Student: The target is a SAM domain-containing protein from Clupeocephala.

Target sequence: MLVLRPGEAFTVYHTSPTLSSLSKPVVLWTQQDVCKWLKKHCPHNYLTYVEAFSHHAITGRALLRLNGEKLERMGIVQETLRQEVLQQVLQLQVREEVRNLQLLSRSE

Starting nanobody: QLQLVESGGGLVQPGGSLRLSCAASGFTFSDYIMAWVRQPHGKGLEYIATIAQGNNFKHYSDSVKGRFTISRDNAKNTLYLQMNSLKPEDTAMYYCARLSKIGGGFKLYKGQGTQVTVSS

Predicted complex (target, then binder):
């Protein structure tokens, strides 16, 4: 367990094998993994999304930084389409944050 | 530069309520997923709740689900935690937290904390 002072930070690396009950960290996803994720979660408009994501070489690292403004700049300009994929992106980002925070709690 | 300042803690009786606030500065608040964690005296950090960049996706630990509500006001750069039905085991220092991703891992940033004491 870590005790942090105000403004302190510490670093946790994702290479621990003790995390076997967790899915592959999104930060390690390749473009192919991102495409699989798009097909699973946004199947109806998949071809539109995969075209934009492939053109911009979106990996897991990039996926974790996406927001609505970036999706629009990638060419997903129709509001309904952008909101659909944005909701999936944000849900994925929250899942990763929860997982990371739960690792801190489990290190007791 | 990065600053998180928690407030709103205090002494409250079991069953009572408190609302915590976290003022953020030194970064673009609306770009970040935010969280609350707590540290009971003499113990490690415990995850409490997480909220997406907007108020649209939230997650709670099992220990607080149904009693606590996380929210944010991006126009005021402020994160909130509404705590209801407080129990003695909720006694802890409460921290507002931001995670930043780095290559191969993450860093956690937190403020100074605000003490919540639930006691008869």
């Amino acid at each position: 367990m870590l005790v942090l002072r105000p403004g302190e930070a510490f670093t946790v690396y994702h290479t621990s094998p003790t995390l076997s009950s967790l899915s592959k960290p999104v930060v390690l996803w390749t473009q192919q993994d991102v495409c699989k994720w798009l097909k699973k979660h946004c199947p109806h408009n998949y071809l539109t999304y995969v075209e934009a994501f492939s053109h911009h070489a979106i990996t897991g690292r990039a996926l974790l930084r996406l927001n609505g403004e970036k999706l629009e700049r990638m060419g997903i300009v129709q509001e309904t389409l952008r909101q659909e994929v944005l909701q999936q992106v944000l849900q994925l980002q929250v899942r990763e944050e929860v997982r990371n925070l739960q690792l801190l709690s489990r290190s007791e | 530069q990065l600053q998180l300042v928690e407030s709103g803690g205090g002494l409250v009786q079991p069953g009572g309520s408190l609302r915590l606030s976290c003022a953020a500065s030194g970064f673009t608040f609306s770009d970040y997923i935010m969280a609350w964690v707590r540290q009971p005296h003499g113990k490690g950090l415990e995850y409490i709740a997480t909220i997406a960049q907007g108020n649209n996706f939230k997650h709670y630990s099992d220990s607080v689900k149904g009693r606590f509500t996380i929210s944010r006001d991006n126009a005021k750069n402020t994160l909130y935690l509404q705590m209801n039905s407080l129990k003695p085991e909720d006694t802890a220092m409460y921290y507002c937290a931001r995670l930043s991703k780095i290559g191969g891992g993450f860093k956690l940033y937190k403020g100074q904390g605000t003490q919540v004491t639930v006691s008869s």

All structures and outcomes here are computed predictions, with no experimental test behind them.

With residues numbered sequentially along each chain, the first step makes Thr50Trp and Leu108Phe in the binder. What happens?

Tutor: Thr50 rests against the target's Val94 and Val98, while Leu108 touches its Leu104 and pairs backbone to backbone with its Phe10. The variant ranks lower and has no reliable pose. Crowding is plausible, though the two changes cannot be separated.

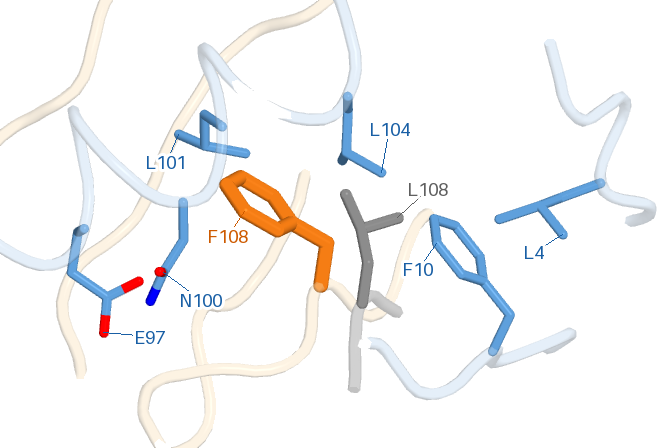
Leu108Phe is overlaid on the earlier pose near target Phe10 and Leu104, with the old side chain gray, the new orange and target residues blue. The close-ups each come from a single predicted structure, whose polar contacts are dashed; the text goes by what most predictions agree on, which may be fewer bonds.

Student: What about Ile102Gln with Lys107Asn?

Tutor: Both original residues touch target Thr11, and Lys107 also meets Ala9. Predicted affinity is about the same. Gln102 only grazes target Arg65 and Asn107 has no steady partner, so the old contacts probably contribute little.

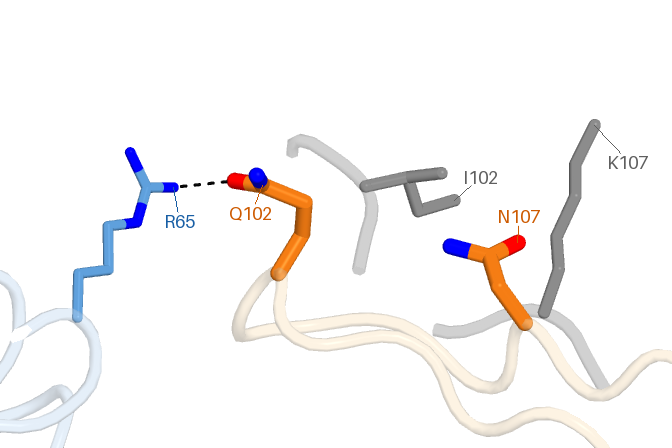
Ile102Gln and Lys107Asn appear with target Arg65, the old binder overlaid on the new pose.

Student: And Gly103Glu?

Tutor: The glycine just brushes target Tyr13 and Arg61. Computed binding hardly moves. The glutamate merely skims Tyr13, so its charge apparently finds no partner.

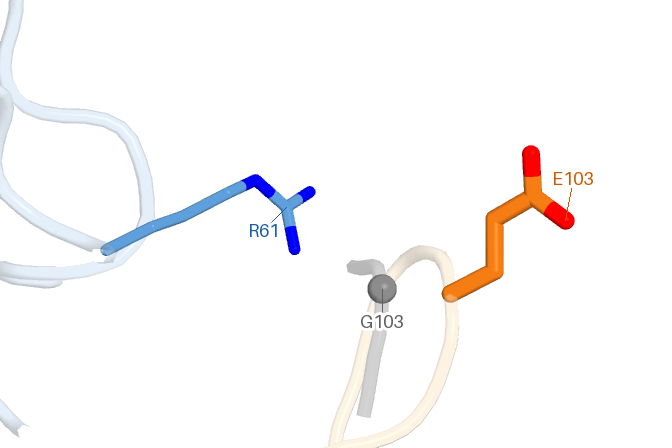
Gly103Glu is shown with target Arg61.

Student: What does Leu108Trp do on its own?

Tutor: It replaces the leucine that meets target Phe10 and Leu104, and predicted affinity falls. No dependable pose emerges. As with phenylalanine, a rigid ring may fit poorly between the target's strand and helix.

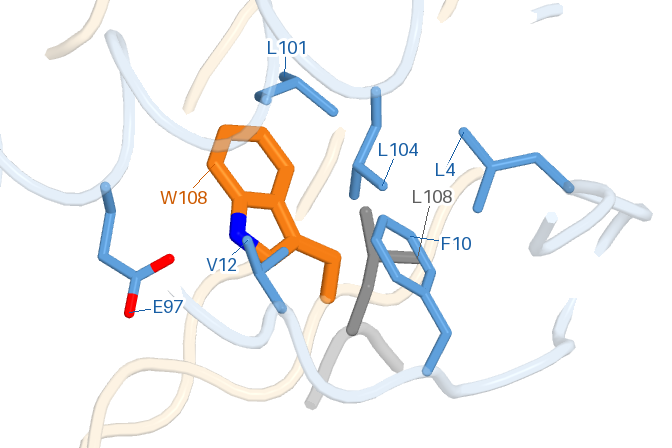
Leu108Trp is shown among target Phe10, Val12, Leu101 and Leu104.

Student: How do Ile33His and Thr50Tyr fare together?

Tutor: Ile33 lies against the target helix at Gln93, Val94 and Glu97, and Thr50 at Val94 and Val98. The pair is predicted to be harmless, with no gain. His33 scarcely reaches the helix, whereas Tyr50 covers both valines and Leu101 and hydrogen-bonds to Glu97. Gains at one position may offset losses at the other.

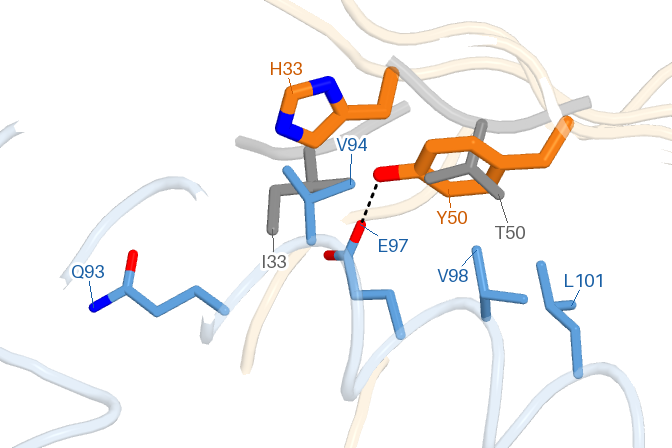
Thr50Tyr and Ile33His face target Gln93, Val94, Glu97, Val98 and Leu101.

Student: What about Leu99Met?

Tutor: Leu99 sits against target Glu97, Asn100 and Leu101. The ranking is essentially unchanged. Methionine keeps those partners, probably because it is similarly sized, hydrophobic and flexible.

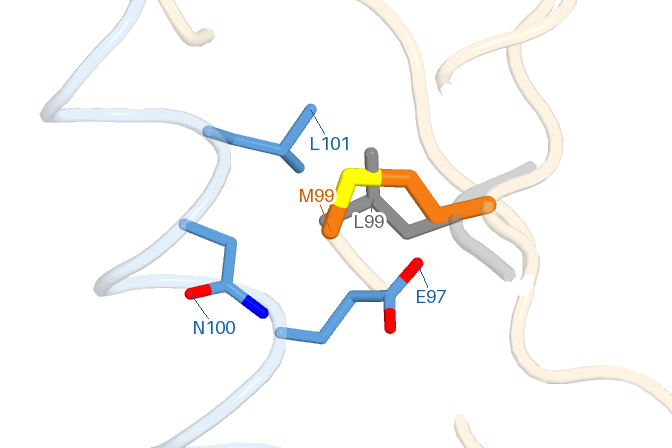
Leu99Met is shown beside target Glu97, Asn100 and Leu101.

Student: And Phe57Met?

Tutor: The ring covers target Gln87, Leu90 and Gln91. Predicted affinity stays level. Methionine meets Gln91 and Val94, apparently exchanging one patch of helix for a comparable one.

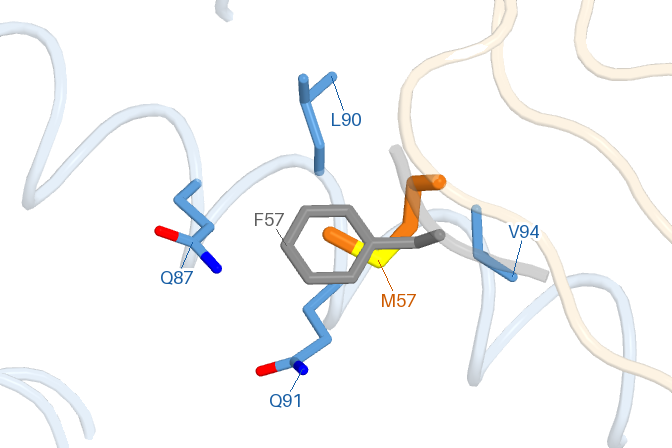
Phe57Met is shown with target Gln87, Leu90, Gln91 and Val94.

Student: The next step pairs Ile33Tyr with Tyr109Val. How does it rank?

Tutor: Ile33 touches target Gln93, Val94 and Glu97, and Tyr109 touches target Ala9. The variant ranks lower, so the start remains the best design so far. Without a trustworthy pose, the contacts cannot explain the drop or assign it to either change.

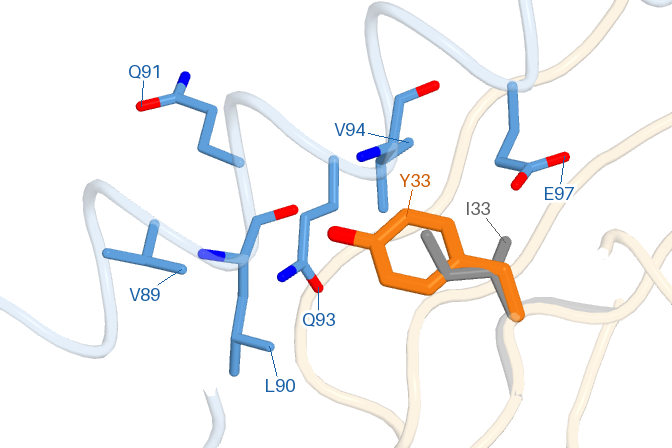
Ile33Tyr is overlaid on the earlier pose near target Gln93, Val94 and Glu97.

Student: What happens with Lys101Phe?

Tutor: The binder's Lys101 touches target Leu64 and forms a salt bridge with Glu97. Predicted affinity rises, and the change is carried forward. Phe101 lies against Leu64 and Glu96. An exposed salt bridge often yields little because water competes for both charges, so burying a ring beside leucine may be worth more.

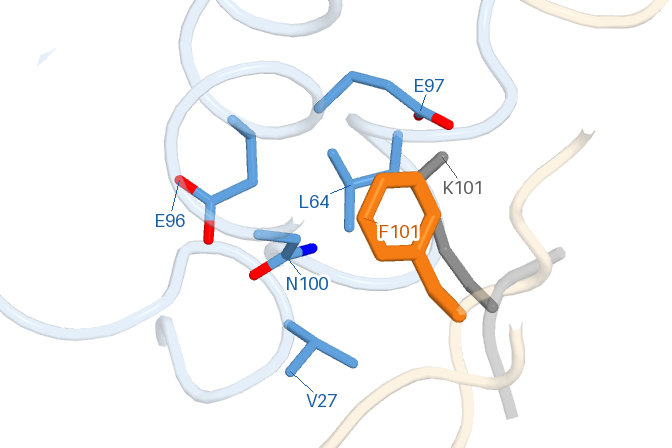
Lys101Phe is shown among target Leu64, Glu96 and Glu97.

Student: On that background, what do Gly103Glu and Gly104Asp do?

Tutor: Gly103 lightly touches target Tyr13 and Arg61, and Gly104 shares a backbone hydrogen bond with target His14. Computed binding goes up, and both changes stay. Glu103 forms a salt bridge with Arg61, while Asp104 keeps the backbone bond and leans on Tyr13. Negative charge seems to suit the arginine's surroundings. Gly103Glu alone makes no difference in the starting design, however, so the gain may depend on Asp104, on Phe101 or on the combination.

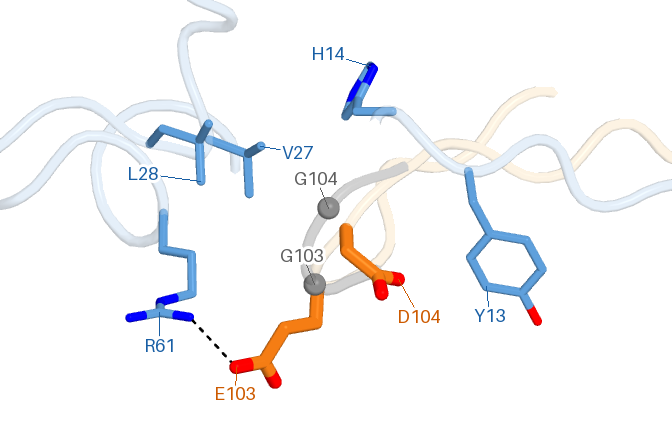
Gly103Glu and Gly104Asp are shown with target Tyr13, His14 and Arg61.

Student: What if Glu103Tyr follows?

Tutor: That replaces the glutamate paired with target Arg61, and predicted affinity falls sharply. Tyr103 only skims target Leu64, Arg65 and Gln93, and the binder's Phe101 loses its hold on Leu64, Gln93 and Glu96. Exchanging the charge for a bulky ring probably displaces the loop.

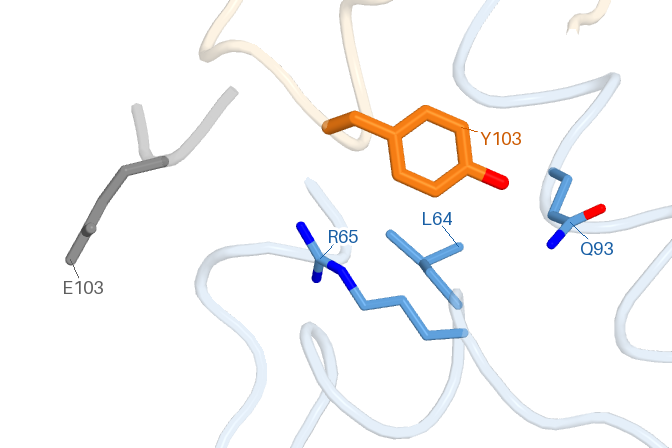
Glu103Tyr appears near target Leu64, Arg65 and Gln93, the old binder overlaid on the new pose.

Student: Returning to the best design so far, what about Thr50Asp?

Tutor: Here Thr50 touches target Val98. The variant ranks far lower, with no reliable pose. Threonine and tyrosine both offer nonpolar surface to this hydrophobic patch, whereas aspartate would likely bury a charge there, close to the target's negative Glu97.

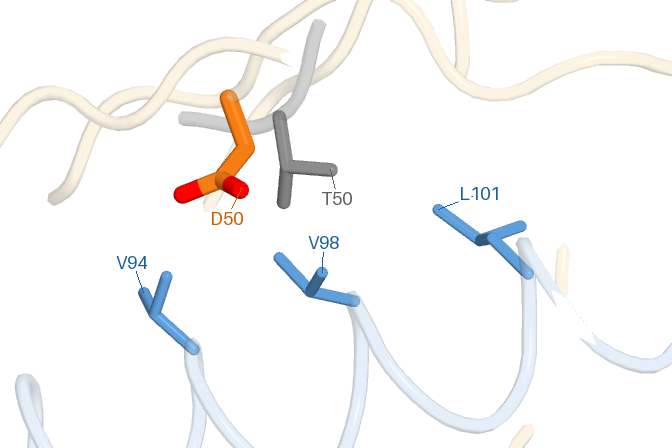
Thr50Asp is shown with target Val94, Val98 and Leu101.

Student: And Ile102Phe with Leu108Lys?

Tutor: Ile102 touches target Thr11, and Leu108 has its backbone bond to target Phe10. Together the changes are predicted to be very harmful. Phe102 meets target Leu64 and Arg65 instead, Lys108 has no stable contact, and the backbone bonds to target Phe10, Val12 and His14 vanish. The loop seems to peel away from the strand, though either change could be responsible.

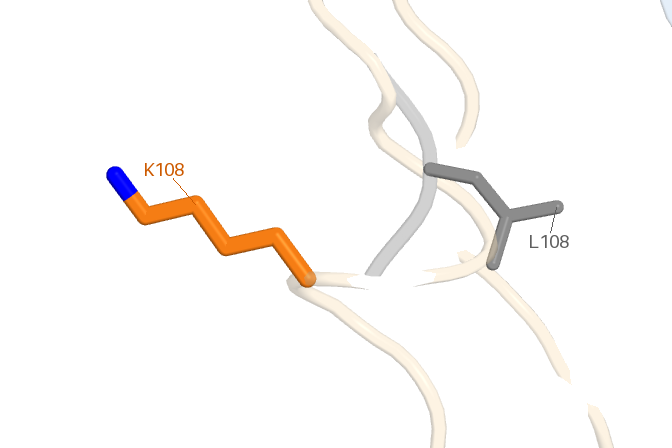
Leu108Lys is shown with the old binder overlaid on the new pose and no target residue near enough to draw.

Student: How does Leu99Tyr compare?

Tutor: Leu99 now rests on target Glu97 and Leu101. Computed binding goes down steeply, even though tyrosine keeps both and adds a hydrogen bond to Asn100. Elsewhere, the binder's Phe57 leaves Gln87 and Leu90, and its Asp104 takes over the Arg61 salt bridge from Glu103. These contacts don't clearly explain so large a loss, but the ring may force a shift that methionine avoids.

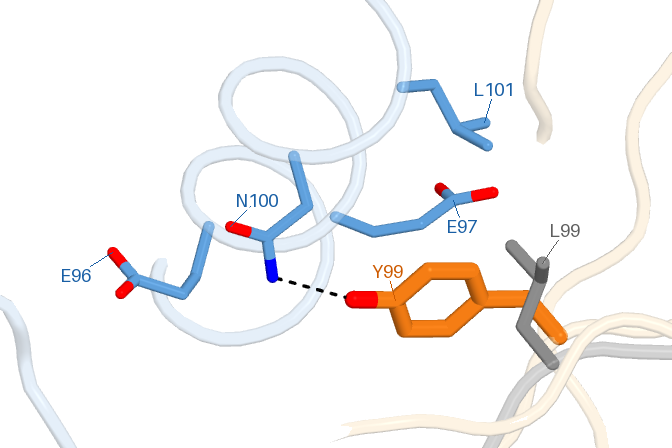
Leu99Tyr is shown beside target Glu96, Glu97, Asn100 and Leu101.

Student: What about Ile33Arg?

Tutor: Ile33 still meets target Gln93, Val94 and Glu97. Predicted affinity is lower, and the isoleucine stays. Arginine gains a salt bridge with Glu97 but loses Val94, suggesting that the charge pair does not repay the lost hydrophobic packing.

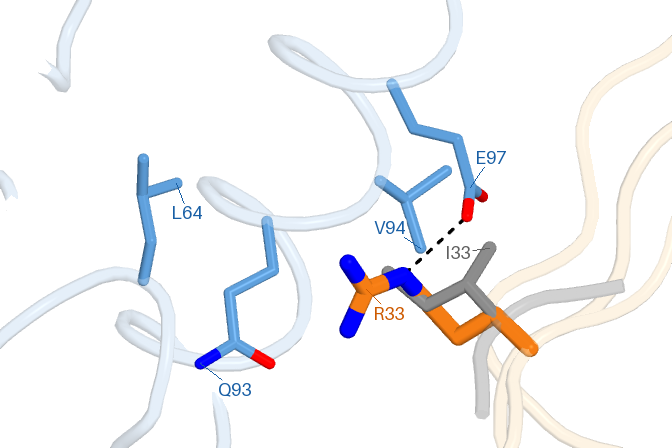
Ile33Arg is shown with target Gln93, Val94 and Glu97.

Student: And Asn56Gln with His59Tyr?

Tutor: Asn56 hardly reaches target Leu90, and His59 touches target Val98. This variant ranks higher, and both changes are kept. The longer Gln56 hydrogen-bonds to target Gln87. Tyr59 spreads over target Val94, Arg95 and Val98 and hydrogen-bonds to Gln91 and Arg95. Fuller coverage of the helix probably helps, though neither change is assessed alone.

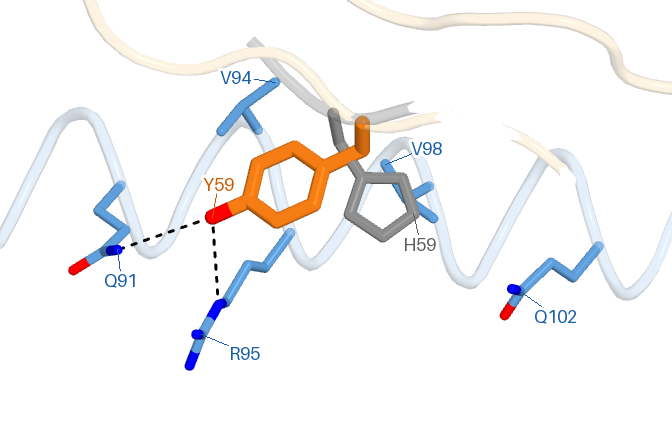
His59Tyr is shown beside target Gln91, Val94, Arg95 and Val98.

Student: Which design is best overall?

Tutor: The one carrying Asn56Gln, His59Tyr, Lys101Phe, Gly103Glu and Gly104Asp. It ranks far higher than the start, and its interface is confidently modelled.

Its sequence: QLQLVESGGGLVQPGGSLRLSCAASGFTFSDYIMAWVRQPHGKGLEYIATIAQGNQFKYYSDSVKGRFTISRDNAKNTLYLQMNSLKPEDTAMYYCARLSFIEDGFKLYKGQGTQVTVSS

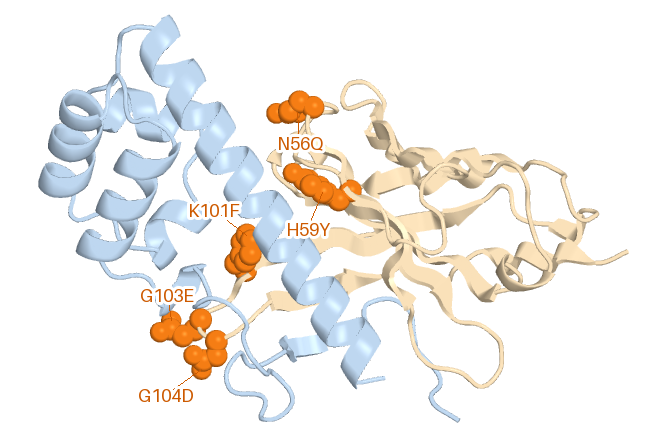
The whole final complex has the target in pale blue and the binder in pale orange, with side chains that differ from the start as orange spheres.

Student: So what does this target want from a binder?

Tutor: Along the target helix from Gln87 to Ser105, the predictions favor nonpolar packing edged with hydrogen bonds. The binder supplies this through Ile33, Tyr47, an uncharged residue at 50, phenylalanine or methionine at 57, leucine or methionine at 99, and Gln56 together with Tyr59.

In the binder's long loop, they favor phenylalanine at 101 beside target Leu64, the acidic pair at 103 and 104 near target Arg61, and a backbone that follows the target from Gly7 to His14. Leucine is the safest choice at 108, while 102 and 107 tolerate polar amides.

They disfavor aspartate at 50, tyrosine at 99 or 103, a bulky ring at 108, and trading hydrophobic contact at 33 or 101 for a salt bridge to target Glu97.